# Reading an antibody interface on a DUF3606 protein

A lone phenylalanine sits among the arginines, acidic residues and small hydrophobic side chains of this helical site. The target was a DUF3606 domain-containing protein from Rhodobacterales, possibly just one domain of it, and the binder was an antibody Fv. All structures and outcomes here came from computation, and none from an assay.

Target sequence: MTWDQIARQPDPALPQLRRRFPRIDRDMIVEVGADKEAAIDKIAERHDLTKREADRELDDLLFAMRLRRVAHESRKAMAD

Starting binder: VH: QVQLVESGPALVKPTQTLTLTCSFSGFSDSLDDVEVSWIRQPPGKALEWLALILFENLKYYSSSLKTRLTISKDTSKSQVVLTMTNMDPVDTATYYCARGDQGRDRPRGYLELWGRGTLVTVSS VL: QPVLTQPPSASGTPGQRVTISCSGSSSNIGFDSFSWYQQVPGTAPKLLIYGKDYRPSGVPDRFSGSKSATSASLAISGLQSEDEADYYCAAIVLGVKVTAVFGGGTKLTVL

The predicted pose of the binder on its target:
């Protein structure tokens, strides 16, 4: 899952995002939009992280979300 | 703290089935959440990623070896098992198990912890 | 099946900067699909760099990386004799399924 995809439809991703980053909300996502660098800056500010730490943590989460999506699609295809 | 140890036969005859076990010690996480890869390296040659088992028992195999490989978790023994059928002398290699970082939201794309490897020789 | 291509060898003298390239045959899905491993002969590989330029604890900061969607580069500054080893790039590709692959490896010689 890319940040751009989340920015277009935040609600499905918001619970998992907040589990990792409790201090983000929908208003922040709407404000930054598809600008991933702006999102990293806001996450860092709100969670007392460096920009590098926030960048890493967000990349880790986005990869994990995409991997779980691929896993779900694989199981659905095998069941068919 | 957490250690991976490969175990299995040092010598296998052609056509036999190889079974390798990756055992975990110092492990505190659920085995269901542990992601493990098997990698091999023929003497003097490159690393080859053989198989990967992920969360929710999701499995991936090298496309060239897919019909010969089976990977599974045995949660009761804290082990991951690789089976490779129809062994041939070209399969002589050191076999490694390795795992990624075990955070719930950590990436799955790198292998942070490796076993020391076990040499498997396939010969008559 | 994606292929990662590395030069088979590289060399440098102590104190110099050396780079090792890794090129993919197809696009992958982000920065976190590449990683670098160091293998000293007779030992297991060791994670050196992951993601865009992250180092595990214990890896010196003279090791750095860069990557794009299809390629990566490992840089070693202040080259030391103990850096003589084999270096492998690796990727996870998230397409319709998960695919995992190593590059062919680069033997680094310190002259």
């Amino acid at each position: 899952m890319t940040w751009d995809q989340i920015a277009r439809q935040p609600d499905p991703a918001l619970p998992q995002l907040r589990r990792r980053f409790p201090r983000i909300d929908r208003d922040m996502i709407v404000e930054v939009g598809a600008d991933k660098e702006a999102a990293i800056d806001k996450i860092a500010e709100r969670h007392d992280l460096t920009k590098r730490e926030a960048d890493r943590e967000l990349d880790d989460l986005l990869f994990a979300m995409r991997l779980r999506r691929v896993a779900h699609e694989s199981r659905k295809a095998m069941a068919d | 703290q957490v250690q991976l140890v490969e175990s299995g036969p040092a010598l296998v005859k052609p056509t036999q089935t190889l079974t390798l076990t990756c055992s975990f010690s110092g492990f505190s996480d659920s085995l269901d959440d542990v992601e493990v890869s098997w990698i091999r390296q023929p003497p003097g040659k490159a690393l080859e990623w053989l198989a990967l088992i992920l969360f929710e028992n999701l499995k991936y195999y090298s496309s060239s070896l897919k019909t010969r490989l089976t990977i599974s978790k045995d949660t009761s023994k804290s082990q991951v098992v690789l089976t490779m059928t129809n062994m041939d002398p070209v399969d002589t290699a050191t076999y490694y198990c390795a795992r990624g970082d075990q955070g719930r939201d950590r990436p799955r794309g790198y292998l942070e912890l490796w076993g020391r490897g076990t040499l498997v020789t396939v010969s008559s | 099946q994606p292929v990662l291509t590395q030069p088979p060898s590289a060399s440098g003298t102590p104190g110099q900067r050396v780079t090792i390239s890794c090129s993919g045959s197809s696009s992958n899905i982000g920065f976190d699909s590449f990683s670098w491993y160091q293998q000293v002969p007779g030992t297991a590989p060791k994670l050196l760099i992951y993601g865009k330029d992250y180092r595990p604890s214990g890896v010196p900061d003279r090791f750095s990386g860069s990557k794009s969607a299809t390629s990566a580069s490992l840089a070693i500054s202040g080259l030391q004799s103990e850096d003589e080893a084999d270096y492998y790039c690796a990727a996870i590709v998230l397409g319709v399924k998960v695919t995992a692959v190593f590059g062919g490896g680069t033997k680094l010689t310190v002259l």

Numbering runs sequentially along each chain. Binder residues are marked heavy or light, and unmarked residues belong to the target. Each variant was built from and compared with the parent, the best design up to that point.

## 1. Light V98->S

With light V98->S, predicted affinity decreased, and the parent stayed. This CDR-L3 valine had only grazed L67 and V70, yet the serine variant could not be placed reliably on the target. A small polar side chain probably suited this hydrophobic neighbourhood poorly.

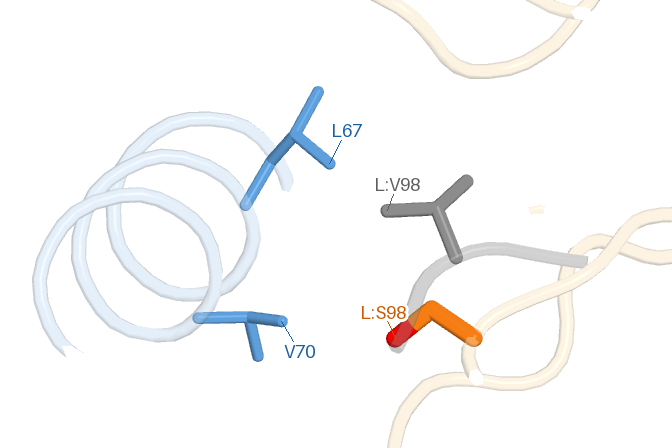
Light V98->S beside target L67 and V70, with the old side chain gray, the new one orange and target residues blue. In every panel, a dashed line is a polar contact in that particular model; the text follows the consensus of the predictions, so the two can differ.

## 2. Heavy D105->L, heavy Y110->R, light G95->D

With heavy D105->L, heavy Y110->R and light G95->D, the binder was predicted to hold the target more firmly, and this variant became the parent. In CDR-H3, heavy R110 formed a salt bridge with D60, where tyrosine had made no lasting contact. Heavy L105 gave up the aspartate's faint contacts with R20 and A64, while light D95 brushed V70 as glycine had. The bridge was the most visible gain, but credit could not be assigned among three changes.

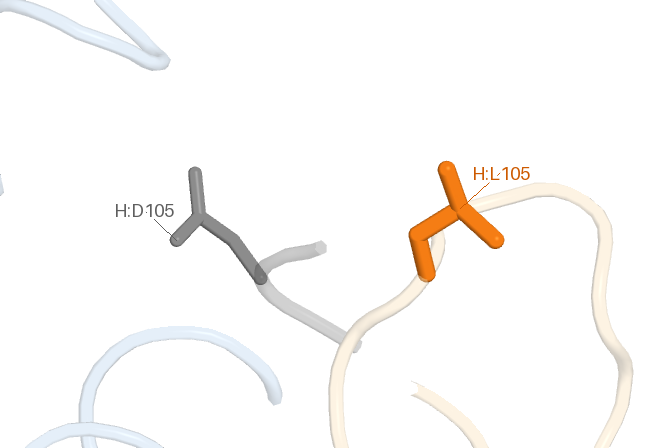
Heavy D105->L, with the old binder laid onto the new pose and no target residue near enough to draw.

## 3. Light S33->D

Taken alone, light S33->D may well bind far less tightly than the parent, according to the prediction, and it was dropped. Both serine and aspartate lay against F63 from CDR-L1. Elsewhere, heavy R104 gained a backbone hydrogen bond with R20, and light Y54 lost its hydrogen bond to D55. The likely cost was pressing a carboxylate, which prefers water, against an aromatic ring.

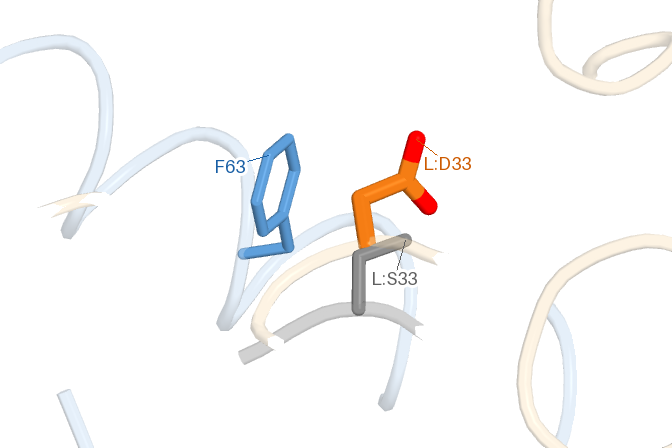
Light S33->D beside target F63.

## 4. Light Y54->R, light D95->F

Light Y54->R with light D95->F was computed to reduce affinity sharply, so the parent stood. The CDR-L2 tyrosine had rested on R52, D55 and R56, hydrogen bonding to D55 and the backbone of R56. Light D95 had merely skimmed V70. No dependable pose emerged. An arginine beside two target arginines may have been repelled, though the bulky new phenylalanine could also have contributed.

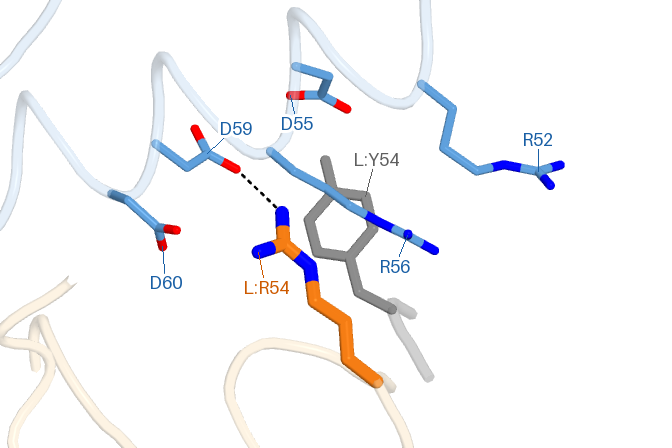
Light Y54->R among target R52, D55, R56, D59 and D60.

## 5. Heavy E56->S, light K52->Y

After heavy E56->S and light K52->Y, modelled affinity fell steeply, and neither change was kept. Heavy E56 in CDR-H2 had formed salt bridges with R68 and R75, and light K52 in CDR-L2 with D55. Removing charge pairs at both ends of the site plausibly explained why the binder found no settled position.

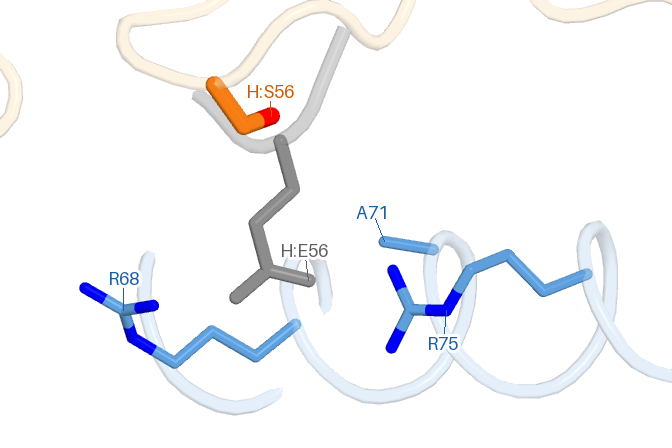
Heavy E56->S near target R68, A71 and R75, with the variant laid onto the parent's pose.

## 6. Light K52->I, light D53->Q

Carrying light K52->I and light D53->Q, the binder was expected to hold the target much less firmly, and the parent remained. Light K52 had paired with D55, while light D53 had made a salt bridge and a backbone hydrogen bond with R52. The new pose was uncertain. Neutral replacements could not reproduce this plus-and-minus match, which was probably the difficulty.

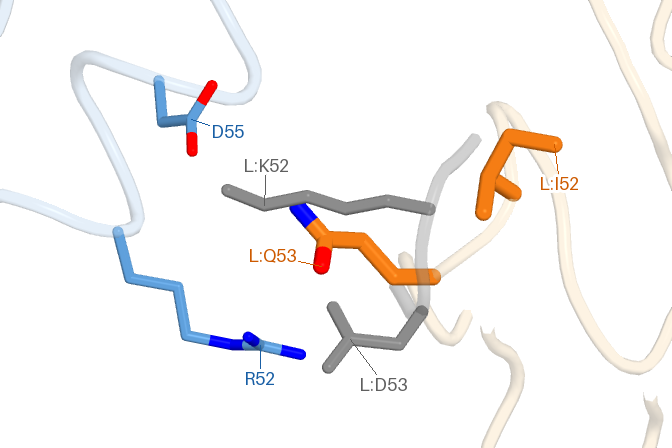
Light K52->I and light D53->Q near target R52 and D55, with the variant laid onto the parent's pose.

## 7. Light D32->Q, light L94->I, light V98->I

The variant with light D32->Q, light L94->I and light V98->I may well bind about as tightly as the parent, by prediction, and did not replace it. Light Q32 kept only a slight touch on R66, where aspartate had formed a salt bridge. Light I94 covered F63, R66 and L67 as leucine had, and light I98 settled against L67. Heavy L105 also gained a backbone hydrogen bond with R68, and heavy R106 leaned on R20. These gains may have offset the lost bridge.

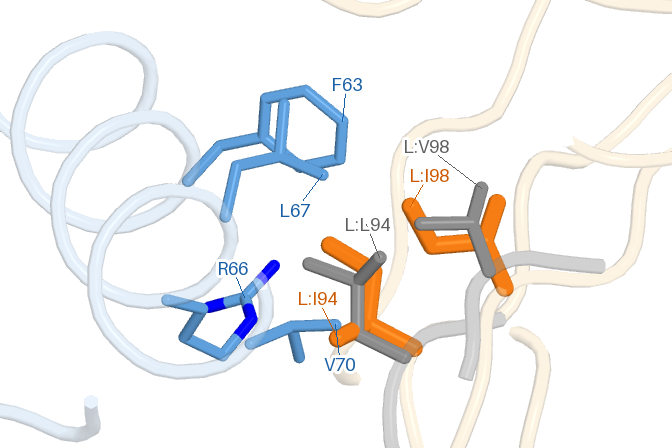
Light L94->I and light V98->I beside target F63, R66, L67 and V70.

## 8. Heavy R104->E, light Y54->G, light L94->V

Heavy R104->E, light Y54->G and light L94->V together strongly reduced predicted affinity and were discarded. No credible complex was obtained. Glutamate should have relieved the like-charge pairing of heavy R104 with R20. However, glycine removed the ring resting on R52, D55 and R56, and valine shortened the side chain covering F63, R66 and L67. Lost packing may have outweighed any electrostatic benefit.

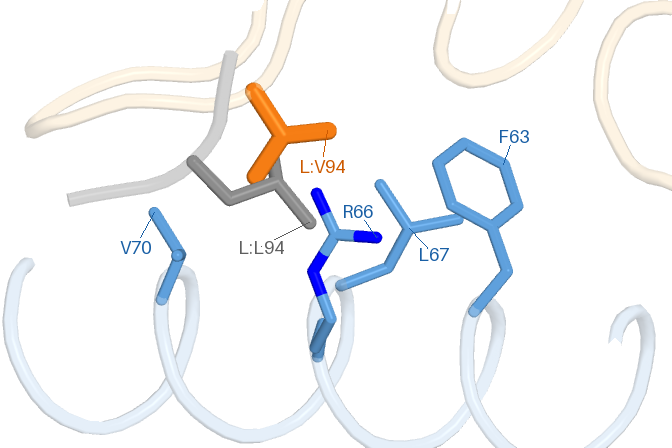
Light L94->V beside target F63, R66, L67 and V70.

## 9. Heavy F55->W, heavy L58->R, light Y54->N

Following heavy F55->W, heavy L58->R and light Y54->N, computed affinity dropped greatly, and the parent was retained. In CDR-H2, heavy F55 had lain on L67 and R68, and heavy L58 on A71. The variant's placement was unreliable. Tryptophan added bulk, arginine brought positive charge near R75, and asparagine lacked the tyrosine's broad face, so any of the three could have been responsible.

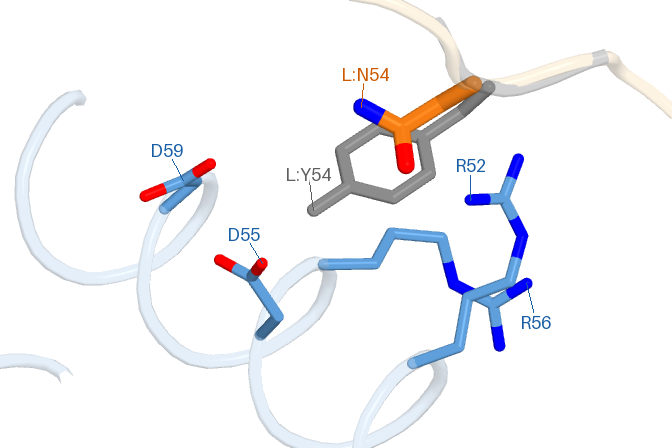
Light Y54->N near target R52, D55, R56 and D59, with the variant laid onto the parent's pose.

## 10. Heavy E56->D, heavy R108->A, light Y54->L

With heavy E56->D, heavy R108->A and light Y54->L, the modelled binder held the target far less firmly and was set aside. No clear binding mode appeared. Aspartate kept the charge of heavy E56 but had less reach toward R68 and R75, and leucine could not supply the tyrosine's side-chain hydrogen bonding. Heavy R108 had only grazed D60 and F63, making it a less obvious suspect.

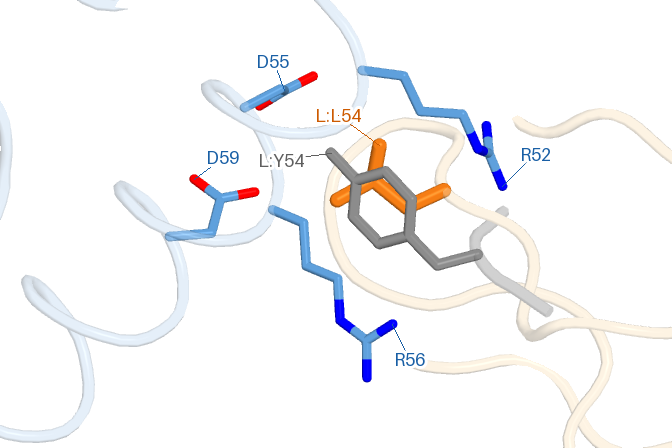
Light Y54->L among target R52, D55, R56 and D59.

## 11. Heavy P107->R, light Y54->R

The heavy P107->R and light Y54->R variant was predicted to bind much less tightly than the parent, which stayed. The CDR-H3 proline had nestled against A64 and L67, and the variant had no trustworthy pose. Arginine there probably loosened the loop and put charge on a nonpolar patch. Light R54 again faced R52 and R56, but its own effect remained unresolved.

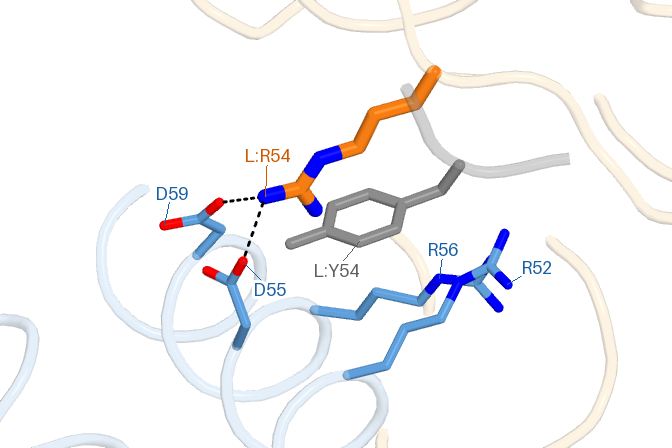
Light Y54->R among target R52, D55, R56 and D59.

## 12. Heavy R110->A, light V98->I

Heavy R110->A with light V98->I was an affinity-reducing pair in the prediction and was not carried forward. Alanine lost the salt bridge with D60 and made no lasting contact. Light I98 packed against L67, V70 and A71, more fully than valine had. Extra contact therefore did not guarantee improvement, and the loss may have come from truncating heavy R110.

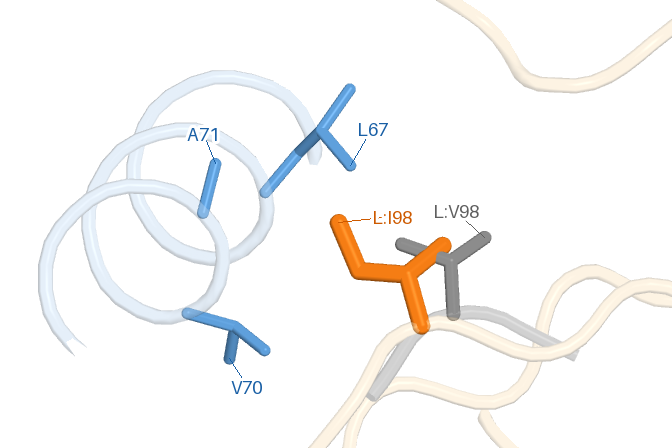
Light V98->I beside target L67, V70 and A71.

## 13. Heavy F55->L, heavy P107->V

Predicted affinity decreased after heavy F55->L and heavy P107->V, leaving the parent in place. Heavy L55 still lay on L67 and R68. Heavy V107, however, left A64 and L67 and only brushed D60, and light Y54 lost its hydrogen bond to the R56 backbone. The contacts pointed more toward the missing proline, without isolating it.

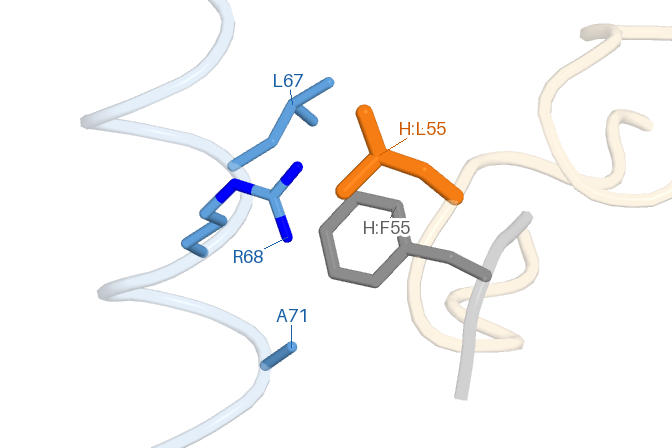
Heavy F55->L beside target L67, R68 and A71.

## 14. Heavy L54->V, heavy G109->W

With heavy L54->V and heavy G109->W, the binder's computed hold on the target was far weaker, and the pair was rejected. Heavy L54 had packed against L67, and heavy G109 had just reached F63. The variant could not be positioned with confidence. Valine may have fallen short of L67, or tryptophan may have crowded a space that suited glycine.

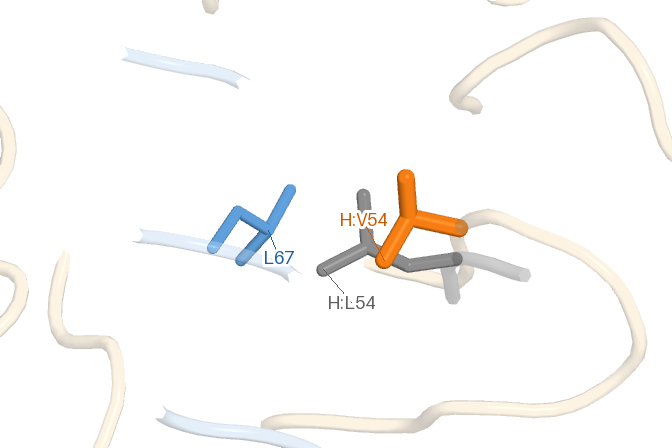
Heavy L54->V beside target L67.

## 15. Heavy R110->L

Taken alone, heavy R110->L was predicted to bind about as tightly as the parent, so arginine stayed. The D60 bridge vanished, and light Y50 came off R56. Meanwhile, heavy Y60 packed against and hydrogen bonded to S74, and heavy R104 made a backbone hydrogen bond with R68. The bridge was apparently dispensable, so its loss alone was an inadequate explanation for variant 12.

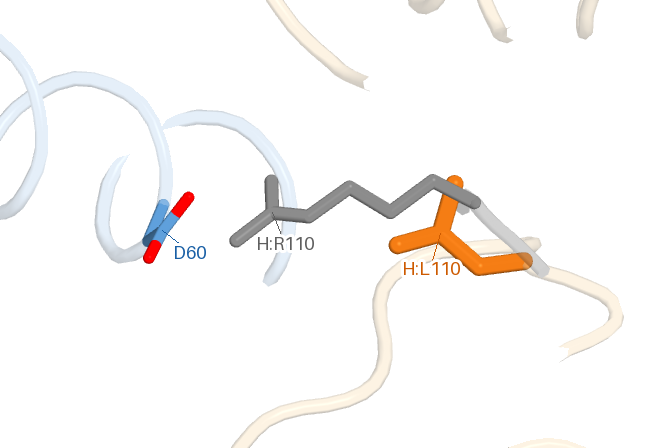
Heavy R110->L beside target D60.

## 16. Heavy F55->I, heavy R110->M, light Y54->A

Heavy F55->I, heavy R110->M and light Y54->A together reduced modelled affinity, and the parent stood. Heavy I55 kept L67 but lost R68, heavy M110 lost D60, and light A54 scarcely reached R56. Light D53 also lost its backbone hydrogen bond with R52, although heavy E56 gained packing on A71 and heavy L58 on V70. Thinner CDR-L2 contact may have contributed, but a pose could evidently survive without the tyrosine.

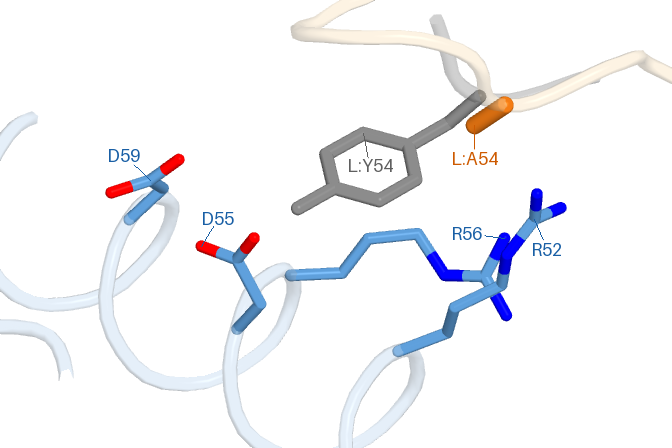
Light Y54->A among target R52, D55, R56 and D59.

## 17. Heavy Y60->F, light I92->F

With heavy Y60->F and light I92->F, predicted affinity increased, and this variant became the parent. Heavy F60 in CDR-H2 lay against A71 and S74, where tyrosine had had no stable contact. Light F92 in CDR-L3 met F63, as isoleucine had. Shedding a hydroxyl may have eased burial of the first ring, and the second offered aromatic packing, but their contributions were not separated.

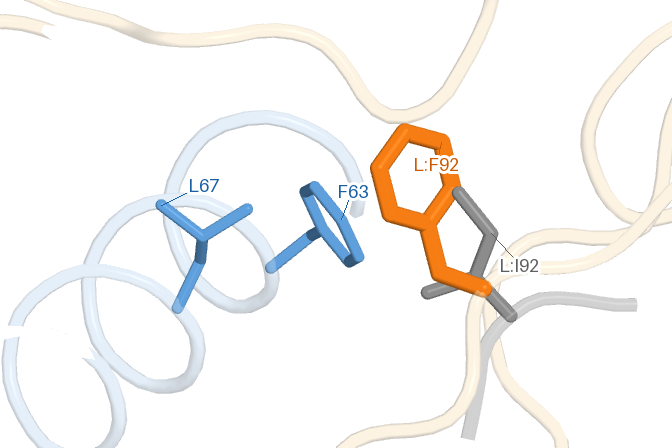
Light I92->F beside target F63 and L67.

## 18. Heavy L58->F

With heavy L58->F, the binder was predicted to hold the target more firmly, and the change was kept. Leucine had covered A71 and R75, and phenylalanine added H72. The broader ring probably fitted better over the small alanine while reaching the flat histidine and arginine groups.

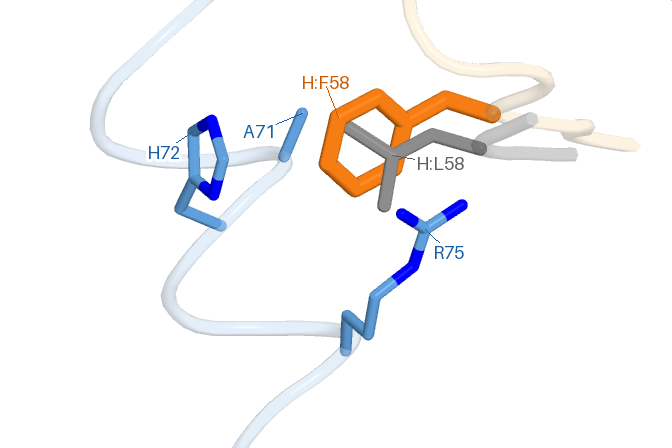
Heavy L58->F beside target A71, H72 and R75.

## The resulting design

Variant 18 was the best overall, with a confidently modelled interface and far better predicted binding than the start. It carried heavy L58->F, Y60->F, D105->L and Y110->R, plus light I92->F and G95->D.

Final binder: VH: QVQLVESGPALVKPTQTLTLTCSFSGFSDSLDDVEVSWIRQPPGKALEWLALILFENFKFYSSSLKTRLTISKDTSKSQVVLTMTNMDPVDTATYYCARGDQGRLRPRGRLELWGRGTLVTVSS VL: QPVLTQPPSASGTPGQRVTISCSGSSSNIGFDSFSWYQQVPGTAPKLLIYGKDYRPSGVPDRFSGSKSATSASLAISGLQSEDEADYYCAAFVLDVKVTAVFGGGTKLTVL

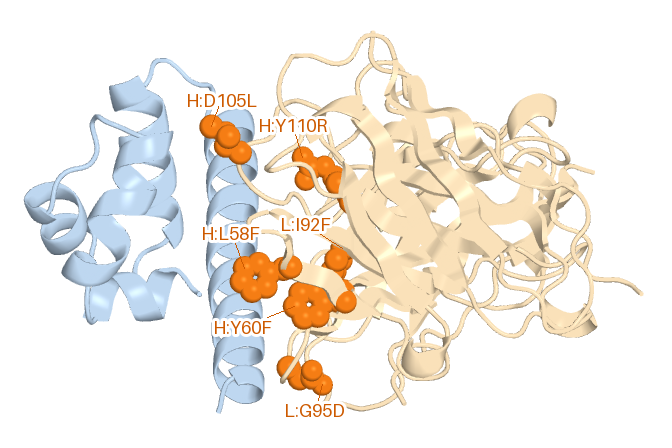
The final complex, with the target pale blue, the binder pale orange and side chains that differ from the start as orange spheres.

## What this target wants

The predictions favored hydrophobic cover along the stretch from F63 to R75. Light F92 and light L94 met F63, with a small, uncharged light S33 alongside. Heavy L54, heavy P107 and light V98 surrounded L67, and heavy F55 lay on R68. Phenylalanines at heavy 58 and 60 covered A71 and its neighbours, with heavy F58 supported by a single change.

Around this patch, the favored designs matched charges: light K52 with D55, light D32 with R66, heavy E56 with R68 and heavy R106 with E57. The bridge from heavy R110 to D60 appeared optional. Light Y54 supplied a ring against R52 and R56. Every variant replacing it lost predicted affinity, although all carried other changes too.

The clearest things to avoid in the predictions were aspartate at light 33 and serine at light 98, both polar changes beside hydrophobic target residues. With less certainty, they also argued against neutralizing the CDR-L2 charges, shortening heavy E56 or replacing heavy P107.